Side-chain swaps in a nanobody against a peptidase M23 protein

The target was a bacterial peptidase M23 domain-containing protein.

Target sequence: MGKNILQSPTGQGVRVDNMGDGHYGAQRNRNGHTYPHKGVDFLCKPGQSVVSPISGTITRLARPYSKGPYSGCVIENKKIKIKMFYVDVPPQAAGKAVFRGEHIGIAQDISLKYGREMKPHIHMQVERVDPELLLQEGL

Starting nanobody, numbered sequentially along the chain: QVQLVETGGGLVQPGGSLRLSCTASGFTSNFYYMTWYRQAPGKQRELVAVIKLTNGTTNYTDSVRGRFTISRDNTKNMVYLQMNSLKPEDTAVYYCNVPFSRSWGQGTQVTVSS

Structure prediction before any mutation:
């Protein structure tokens, strides 16, 4: 039973467009500084439902930038901790349990910040994972 | 504990209109957003419309955009779904919901006859 550990938060594929590659490890350049993409950018339609990739707790809200309208959250359980950006999550979600696949918020439109060449997407990043979760057929 | 009651469903011809209402016990300005979902026989429940209660911003799934309008009363007693230009594909049980409330009402049946 090779069910994926994480459910896609949007049900869509990984972003690749003229502005960049949304796969993990893809090169990023910001103001002359090169660094690897630390998450995965999943394509989305702005306004769509975004779901939790895991069962666990939304431990806090999270913001990708110090200012502006974009937001997100951190969801974790004993085995894995993930951070998501570009989803408008209700503030009262902090501290609440969620099930894998449960609606958590509404996709935002990050292309309004970076331009129309960048397809709208949700950033998801694994912050912590128990290595035993990755063993055996559960990969 | 939030309790949700949906009303306003019925049988309507294609092209017709219905207005659904949602009454929530304990409904207050503290809710962040209210949602409408629908579930057709044999299908998963799907999001239809959202209203962000803090500022009135609305969002819709593509299949209803331009035809459905979510709104609320200024007194905050009720949330509505105005459904215009109804199609047979809109036939479903409609539910309102407060995210993270863990509560669902019985829903209200909407049937659009072909």
């Amino acid at each position: 039973m090779g069910k994926n550990i994480l459910q896609s938060p949007t049900g869509q594929g990984v972003r690749v467009d003229n502005m960049g590659d949304g796969h993990y490890g893809a090169q990023r350049n910001r103001n002359g500084h090169t660094y690897p993409h630390k998450g995965v950018d999943f394509l989305c339609k702005p306004g769509q439902s975004v779901v939790s990739p895991i069962s666990g707790t939304i431990t806090r809200l999270a913001r990708p930038y110090s200012k502006g309208p974009y937001s997100g959250c951190v969801i974790e359980n004993k085995k894995i901790k993930i951070k998501m950006f570009y989803v408008d999550v209700p503030p009262q979600a902090a501290g609440k349990a969620v099930f894998r696949g449960e609606h958590i918020g509404i996709a935002q439109d990050i292309s309004l910040k970076y331009g129309r060449e960048m397809k709208p997407h949700i950033h998801m990043q694994v912050e912590r994972v128990d290595p035993e979760l990755l063993l055996q057929e559960g990969l | 504990q939030v309790q949700l009651v949906e009303t306003g469903g019925g049988l309507v011809q294609p092209g017709g209109s219905l207005r659904l209402s949602c009454t929530a016990s304990g409904f207050t300005s503290n809710f962040y957003y209210m949602t409408w979902y629908r579930q057709a026989p044999g299908k998963q429940r799907e999001l239809v419309a959202v209203i962000k209660l803090t500022n009135g911003t609305t969002n819709y799934t593509d299949s209803v955009r331009g035809r459905f309008t979510i709104s609320r009363d200024n007194t905050k007693n009720m949330v509505y779904l105005q459904m215009n230009s109804l199609k047979p594909e809109d036939t479903a049980v409609y539910y309102c919901n407060v995210p993270f409330s863990r509560s669902w009402g019985q829903g209200t049946q909407v049937t659009v006859s072909s």

All structures and binding outcomes described here were computed rather than measured.

The first variant combined Y32S in CDR1 with F100P in CDR3. The nanobody's Tyr32 had hydrogen-bonded to target Asp88 and rested against Pro90 and Pro91, while Phe100 had covered a nonpolar target patch of Ile58, Pro90, Ala93, Val98 and Ile104. The pair was expected to reduce affinity greatly, so the starting sequence remained the working design. No reliable binding pose emerged, plausibly because two small residues could not fill the space left by two rings.

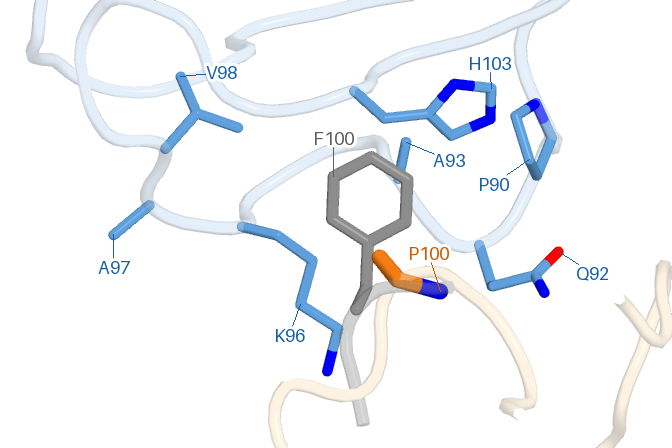
The F100P swap near target Pro90, Ala93 and Val98, with the old side chain gray, the new one orange and target residues blue. Here and below, any dashes link polar atoms that lie close in one sampled model; the text follows the consensus of the predictions, so the two can differ.

Next came Y33W, at a CDR1 tyrosine touching target Pro90, and F100I, over the nonpolar patch. These swaps were expected to reduce affinity sharply and were dropped. The nanobody could not be placed with confidence. Tryptophan may have been too bulky, or isoleucine the wrong shape, but the two effects could not be separated.

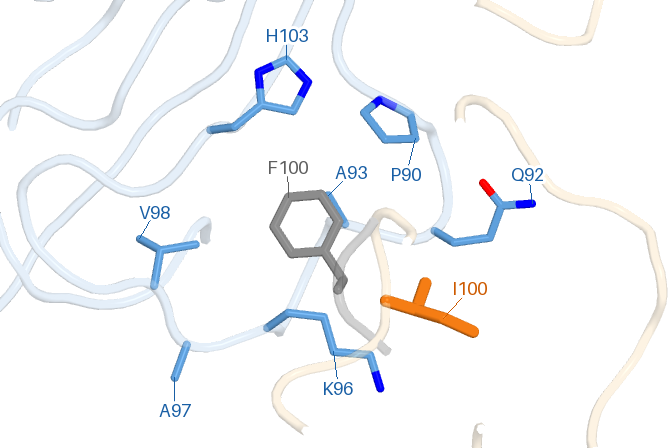
F100I beside target Pro90, Ala93, Lys96 and Val98.

S29F and Y33F changed two CDR1 residues: Ser29, which had no consistent target contact, and Tyr33, which lay against target Pro90. This variant was expected to enhance affinity and became the working design. Phe29 found no steady partner, but Phe33 kept Pro90 and also reached target Asp88 and Ile106. Losing the hydroxyl may have let the ring settle more fully, although Phe29 could have helped indirectly.

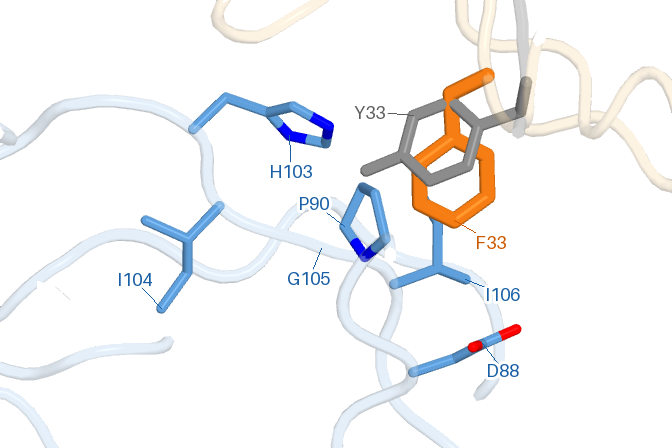
Y33F among target Asp88, Pro90 and Ile106.

K52Q replaced the CDR2 lysine that formed a salt bridge with target Asp88, and P99Y replaced a CDR3 proline resting on target His103. Expected to reduce affinity substantially, the combination was set aside. It gave no dependable model of the complex. Glutamine lacks the charge that complements aspartate, a possible cause, and tyrosine may also have fitted poorly.

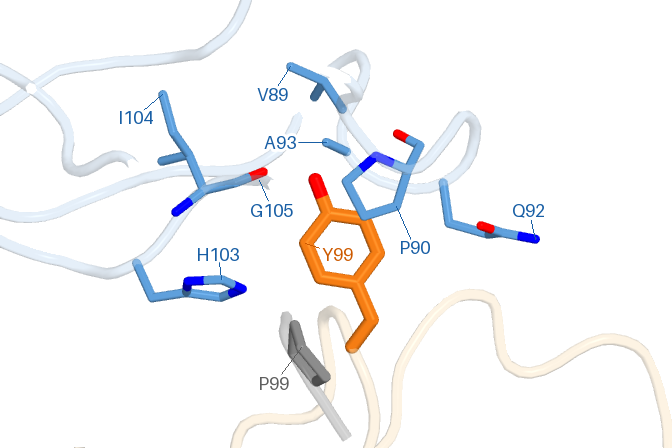
P99Y near target Pro90, His103 and Ile104.

Another variant joined Y32F to F100L. Nanobody Tyr32 had supplied the hydrogen bond to target Asp88, and Phe100 had covered the nonpolar patch, by now also touching target Lys96. Together the swaps were expected to reduce affinity greatly, and the working design stood. No clear pose was found. Phenylalanine lacks tyrosine's hydrogen-bonding hydroxyl, which offered one explanation, but this variant alone could not rule out the leucine.

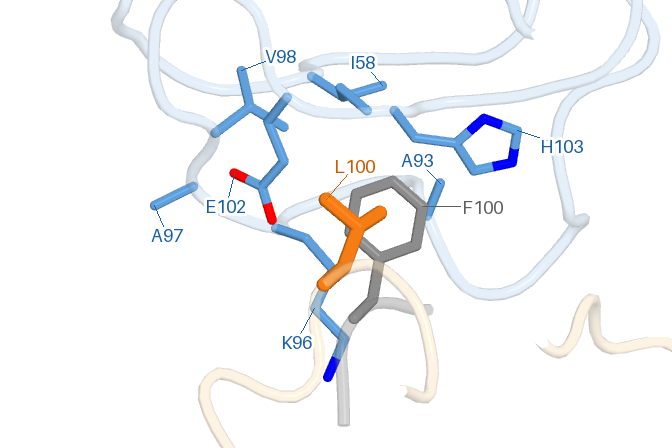
F100L facing target Ile58, Ala93, Lys96 and Val98.

V50I, K52N and F100N altered the valine on target Ile106, the lysine paired with target Asp88 and the ring on the nonpolar patch. The trio was expected to reduce affinity severely and was discarded. Its placement on the target was uncertain. Asparagine is short, neutral and polar, so it probably replaced neither the lysine's charge nor the ring's oily surface.

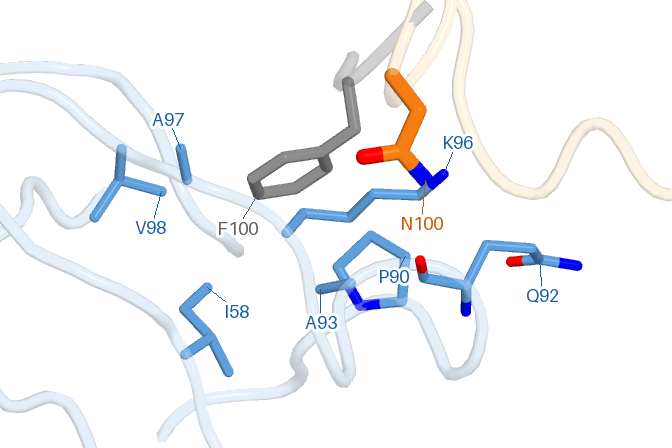
F100N near target Ile58, Pro90, Ala93 and Val98.

Y32R and F100M were then tried with R102E. Nanobody Tyr32 had engaged target Asp88, Pro90 and Pro91, and Phe100 the nonpolar patch. Arg102 had made a salt bridge to target Glu102 and a hydrogen bond to the backbone of target Ala97. This set was expected to reduce affinity greatly and was not kept. No trustworthy pose resulted. Placing a negative charge opposite the target's glutamate was a likely liability, though all three swaps could have contributed.

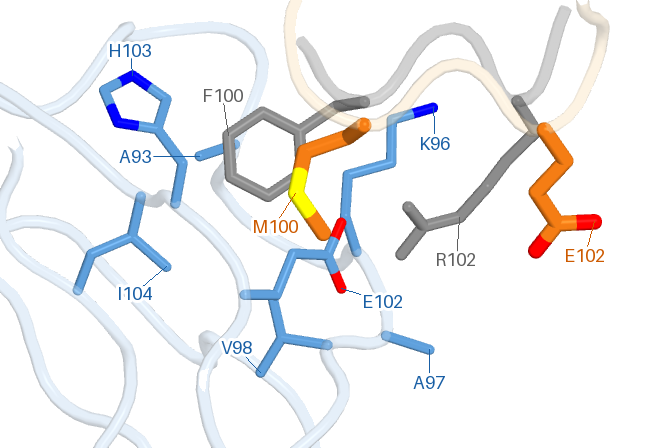
F100M and R102E with target Ala97, Val98 and Glu102.

F33V changed the ring lying across target Asp88, Pro90 and Ile106, while N59H changed a CDR2 asparagine hydrogen-bonded to the backbone of target Gly47. The expected effect was to reduce affinity steeply, and both were left behind. With no convincing pose to inspect, one reasonable inference was that valine could not span the surface that phenylalanine had covered.

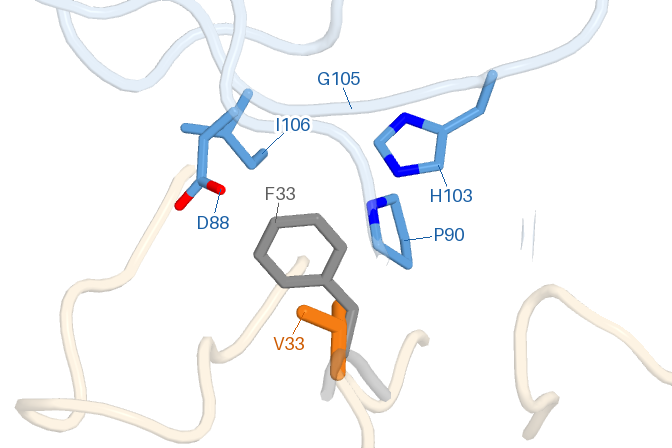
F33V beside target Asp88, Pro90 and Ile106.

The CDR3 neighbors were swapped together in P99I and F100L. Pro99 had touched target His103, and Phe100 had sat on the nonpolar patch and target Lys96. The pair was expected to enhance affinity, and both entered the working design. Ile99 contacted target Pro90, His103, Ile104 and Ile106, while Leu100 met Ala93, Lys96, Glu102 and Ile104. Nanobody Tyr37 gained a hydrogen bond to target His103, and Arg102 leaned on the target's Phe99. Nonpolar packing seemed better shared between the neighbors. F100L had fared very differently alongside Y32F, a reminder that a combination's result does not belong to each of its swaps.

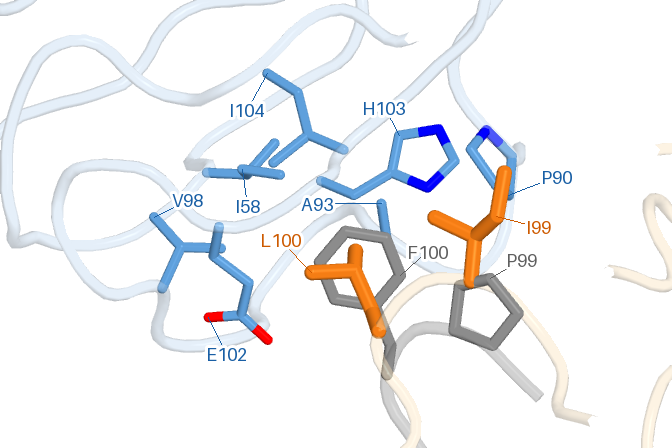
P99I and F100L against target Pro90, Ala93, His103 and Ile104.

K52H, N59M and L100Q followed. Lys52 had paired with target Asp88, Asn59 had rested on target Gly47, and Leu100 had lain among target Ala93, Lys96, Glu102 and Ile104. These changes were expected to reduce affinity by a wide margin, leaving the working design unchanged. The complex could not be modelled confidently. Mostly neutral histidine is a poor substitute for lysine in a salt bridge, and polar glutamine probably suited leucine's site badly.

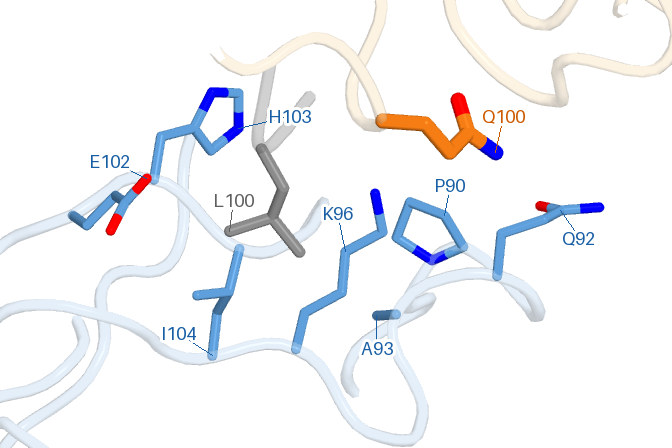
L100Q near target Ala93, Lys96, Glu102 and Ile104.

N59I and I99V replaced the asparagine on target Gly47 and the isoleucine on target Pro90, His103, Ile104 and Ile106. The variant was expected to reduce affinity and was passed over. Ile59 still touched Gly47, but Val99 retained only Pro90 and Ile104, and nanobody Tyr37 lost its hydrogen bond to His103. Those losses suggested that the shorter side chain at position 99 was at least partly responsible.

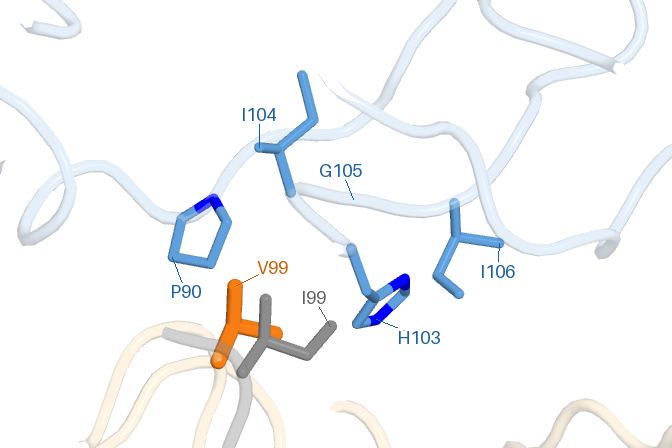
I99V with target Pro90, His103, Ile104 and Ile106.

In CDR1, N30H was paired with F33P. Asn30 had only grazed target Gln92, whereas Phe33 had pressed on target Asp88, Pro90 and Ile106. The two were expected to reduce affinity drastically, and neither was retained. No pose could be assigned with confidence. Proline removes the aromatic ring and restricts the backbone, and either change could have disturbed the loop's fit.

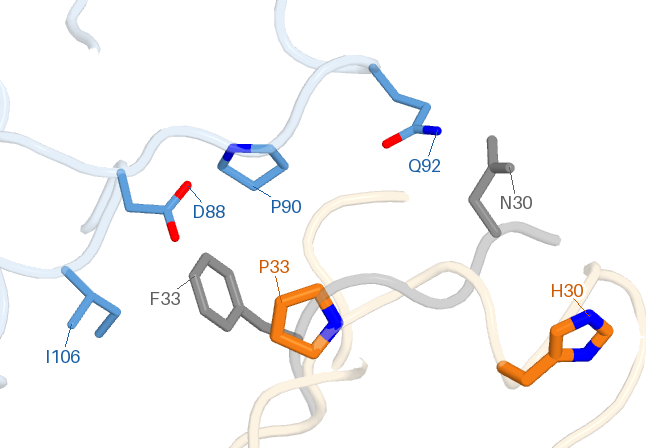
N30H and F33P near target Asp88, Pro90, Gln92 and Ile106.

F31I, T54S and S101N changed one residue in each CDR, none in steady contact with the target. Together they were expected to enhance affinity, and all were carried forward. The new side chains made no lasting contacts either, but nanobody Phe29 now touched target Gln92, and Leu100 reached target Val98. The loops may have shifted subtly, though the contacts did not reveal which swap mattered.

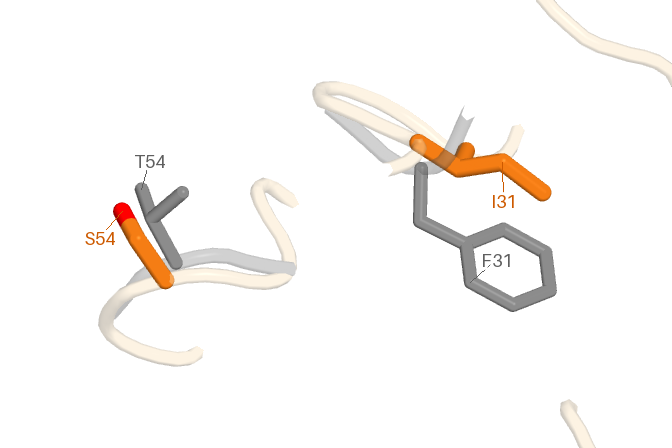
F31I and T54S, with no target residue close enough to draw.

N30Y and Y32I came next, at the asparagine brushing target Gln92 and the tyrosine engaging target Asp88, Pro90 and Pro91. This pairing was expected to reduce affinity greatly and was rejected. Tyr30 had no stable partner, and Ile32 merely skimmed Pro91. Nanobody Ile99 and Leu100 picked up contacts with target Ile106 and Ile104, respectively, but these apparently could not make up for Tyr32's ring and hydrogen bond.

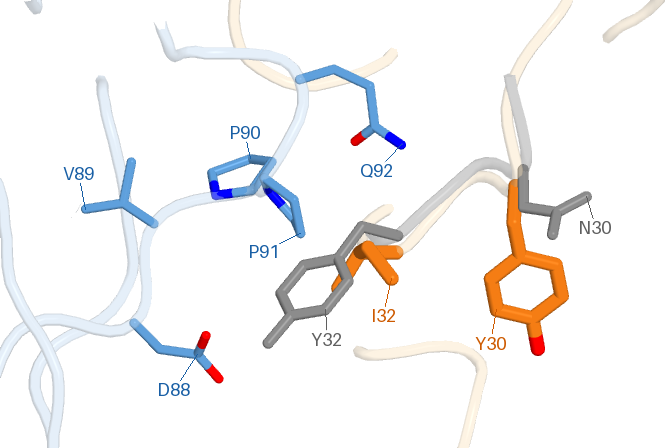
N30Y and Y32I beside target Asp88, Pro90, Pro91 and Gln92.

T58A altered a CDR2 threonine with no regular target contact, and I99F altered the isoleucine then touching target Pro90, His103 and Ile104. Expected to enhance affinity, both joined the working design. Ala58 made no steady contact. The nanobody's Phe99 gave up Pro90 and lay along target His103, Ile104, Gly105 and Ile106, while Tyr37 packed against His103. A flat ring may suit this stretch because glycine leaves the backbone accessible, although a contribution from T58A could not be excluded.

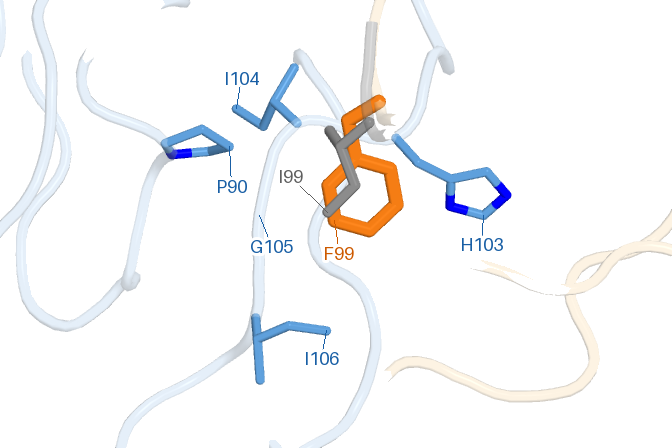
I99F along target His103, Ile104, Gly105 and Ile106.

F99N and R102K replaced that ring and the arginine holding target Ala97 and Glu102. They were expected to reduce affinity strongly and were not adopted. Lys102 preserved both the hydrogen bond and the salt bridge, but Asn99 touched only target Pro90. Nanobody Tyr37 lost target His103, Leu100 lost target Val98, and Asp62 lost its salt bridge to target Lys45. New contacts from Tyr32, Phe33 and Asn59 to target Val89, Gly105 and Gly47, respectively, did not compensate. The small, polar asparagine at position 99 was the likelier cause.

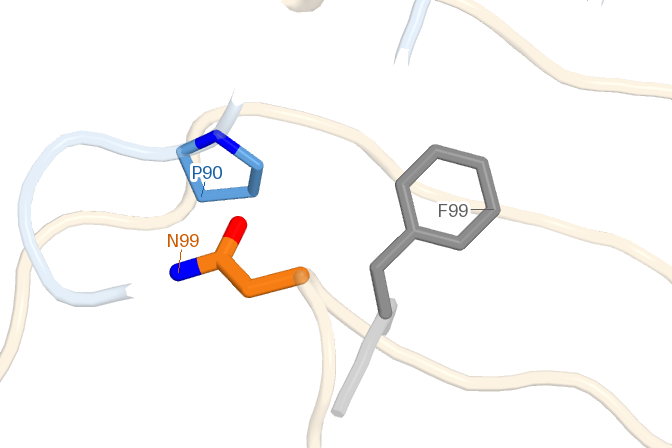
F99N with target Pro90.

The best design overall carried S29F, F31I, Y33F, T54S, T58A, P99F, F100L and S101N. Its interface was modelled with confidence, and together these swaps were expected to enhance affinity greatly over the starting nanobody.

Final sequence: QVQLVETGGGLVQPGGSLRLSCTASGFTFNIYFMTWYRQAPGKQRELVAVIKLSNGTANYTDSVRGRFTISRDNTKNMVYLQMNSLKPEDTAVYYCNVFLNRSWGQGTQVTVSS

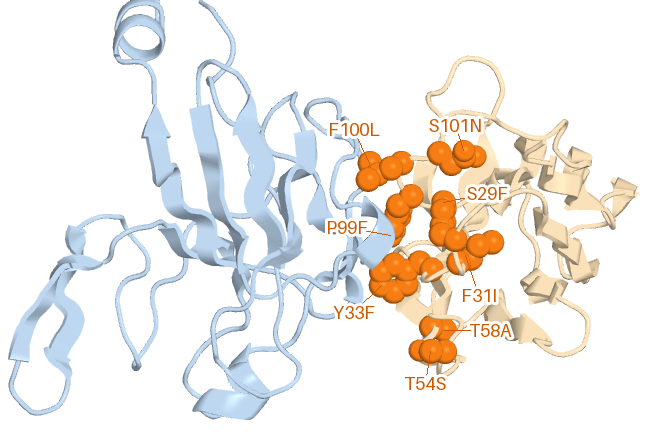
The final complex, with the target pale blue, the nanobody pale orange and side chains that differ from the start as orange spheres.

For this target, the predictions favored a nonpolar center held in place by matched polar groups. In the nanobody's CDR1, that meant tyrosine at 32, hydrogen-bonding to target Asp88 and covering Pro90 and Pro91, and phenylalanine at 33, reaching across to target Ile106. In CDR3, it meant a large hydrophobic residue at 99 along target His103 to Ile106, with phenylalanine in the best design, and leucine at 100 against target Ala93 and Val98. Nanobody Lys52, Asp62 and Arg102 supplied opposite charges for target Asp88, Lys45 and Glu102. Further packing came from Phe29 on target Gln92, Tyr37 and Leu47 on His103, Val50 on Ile106, and Asn59 on Gly47.

The predictions disfavored variants that replaced nanobody Tyr32, neutralized Lys52, reversed the charge at 102, put tryptophan, valine or proline at 33, or placed polar side chains at 99 or 100. Every variant carried several swaps, so these preferences were inferred from combinations. The gains in expected affinity came while the charge pairs and Tyr32 stayed in place, with changes confined to the packing residues beside them and to loop positions outside direct contact.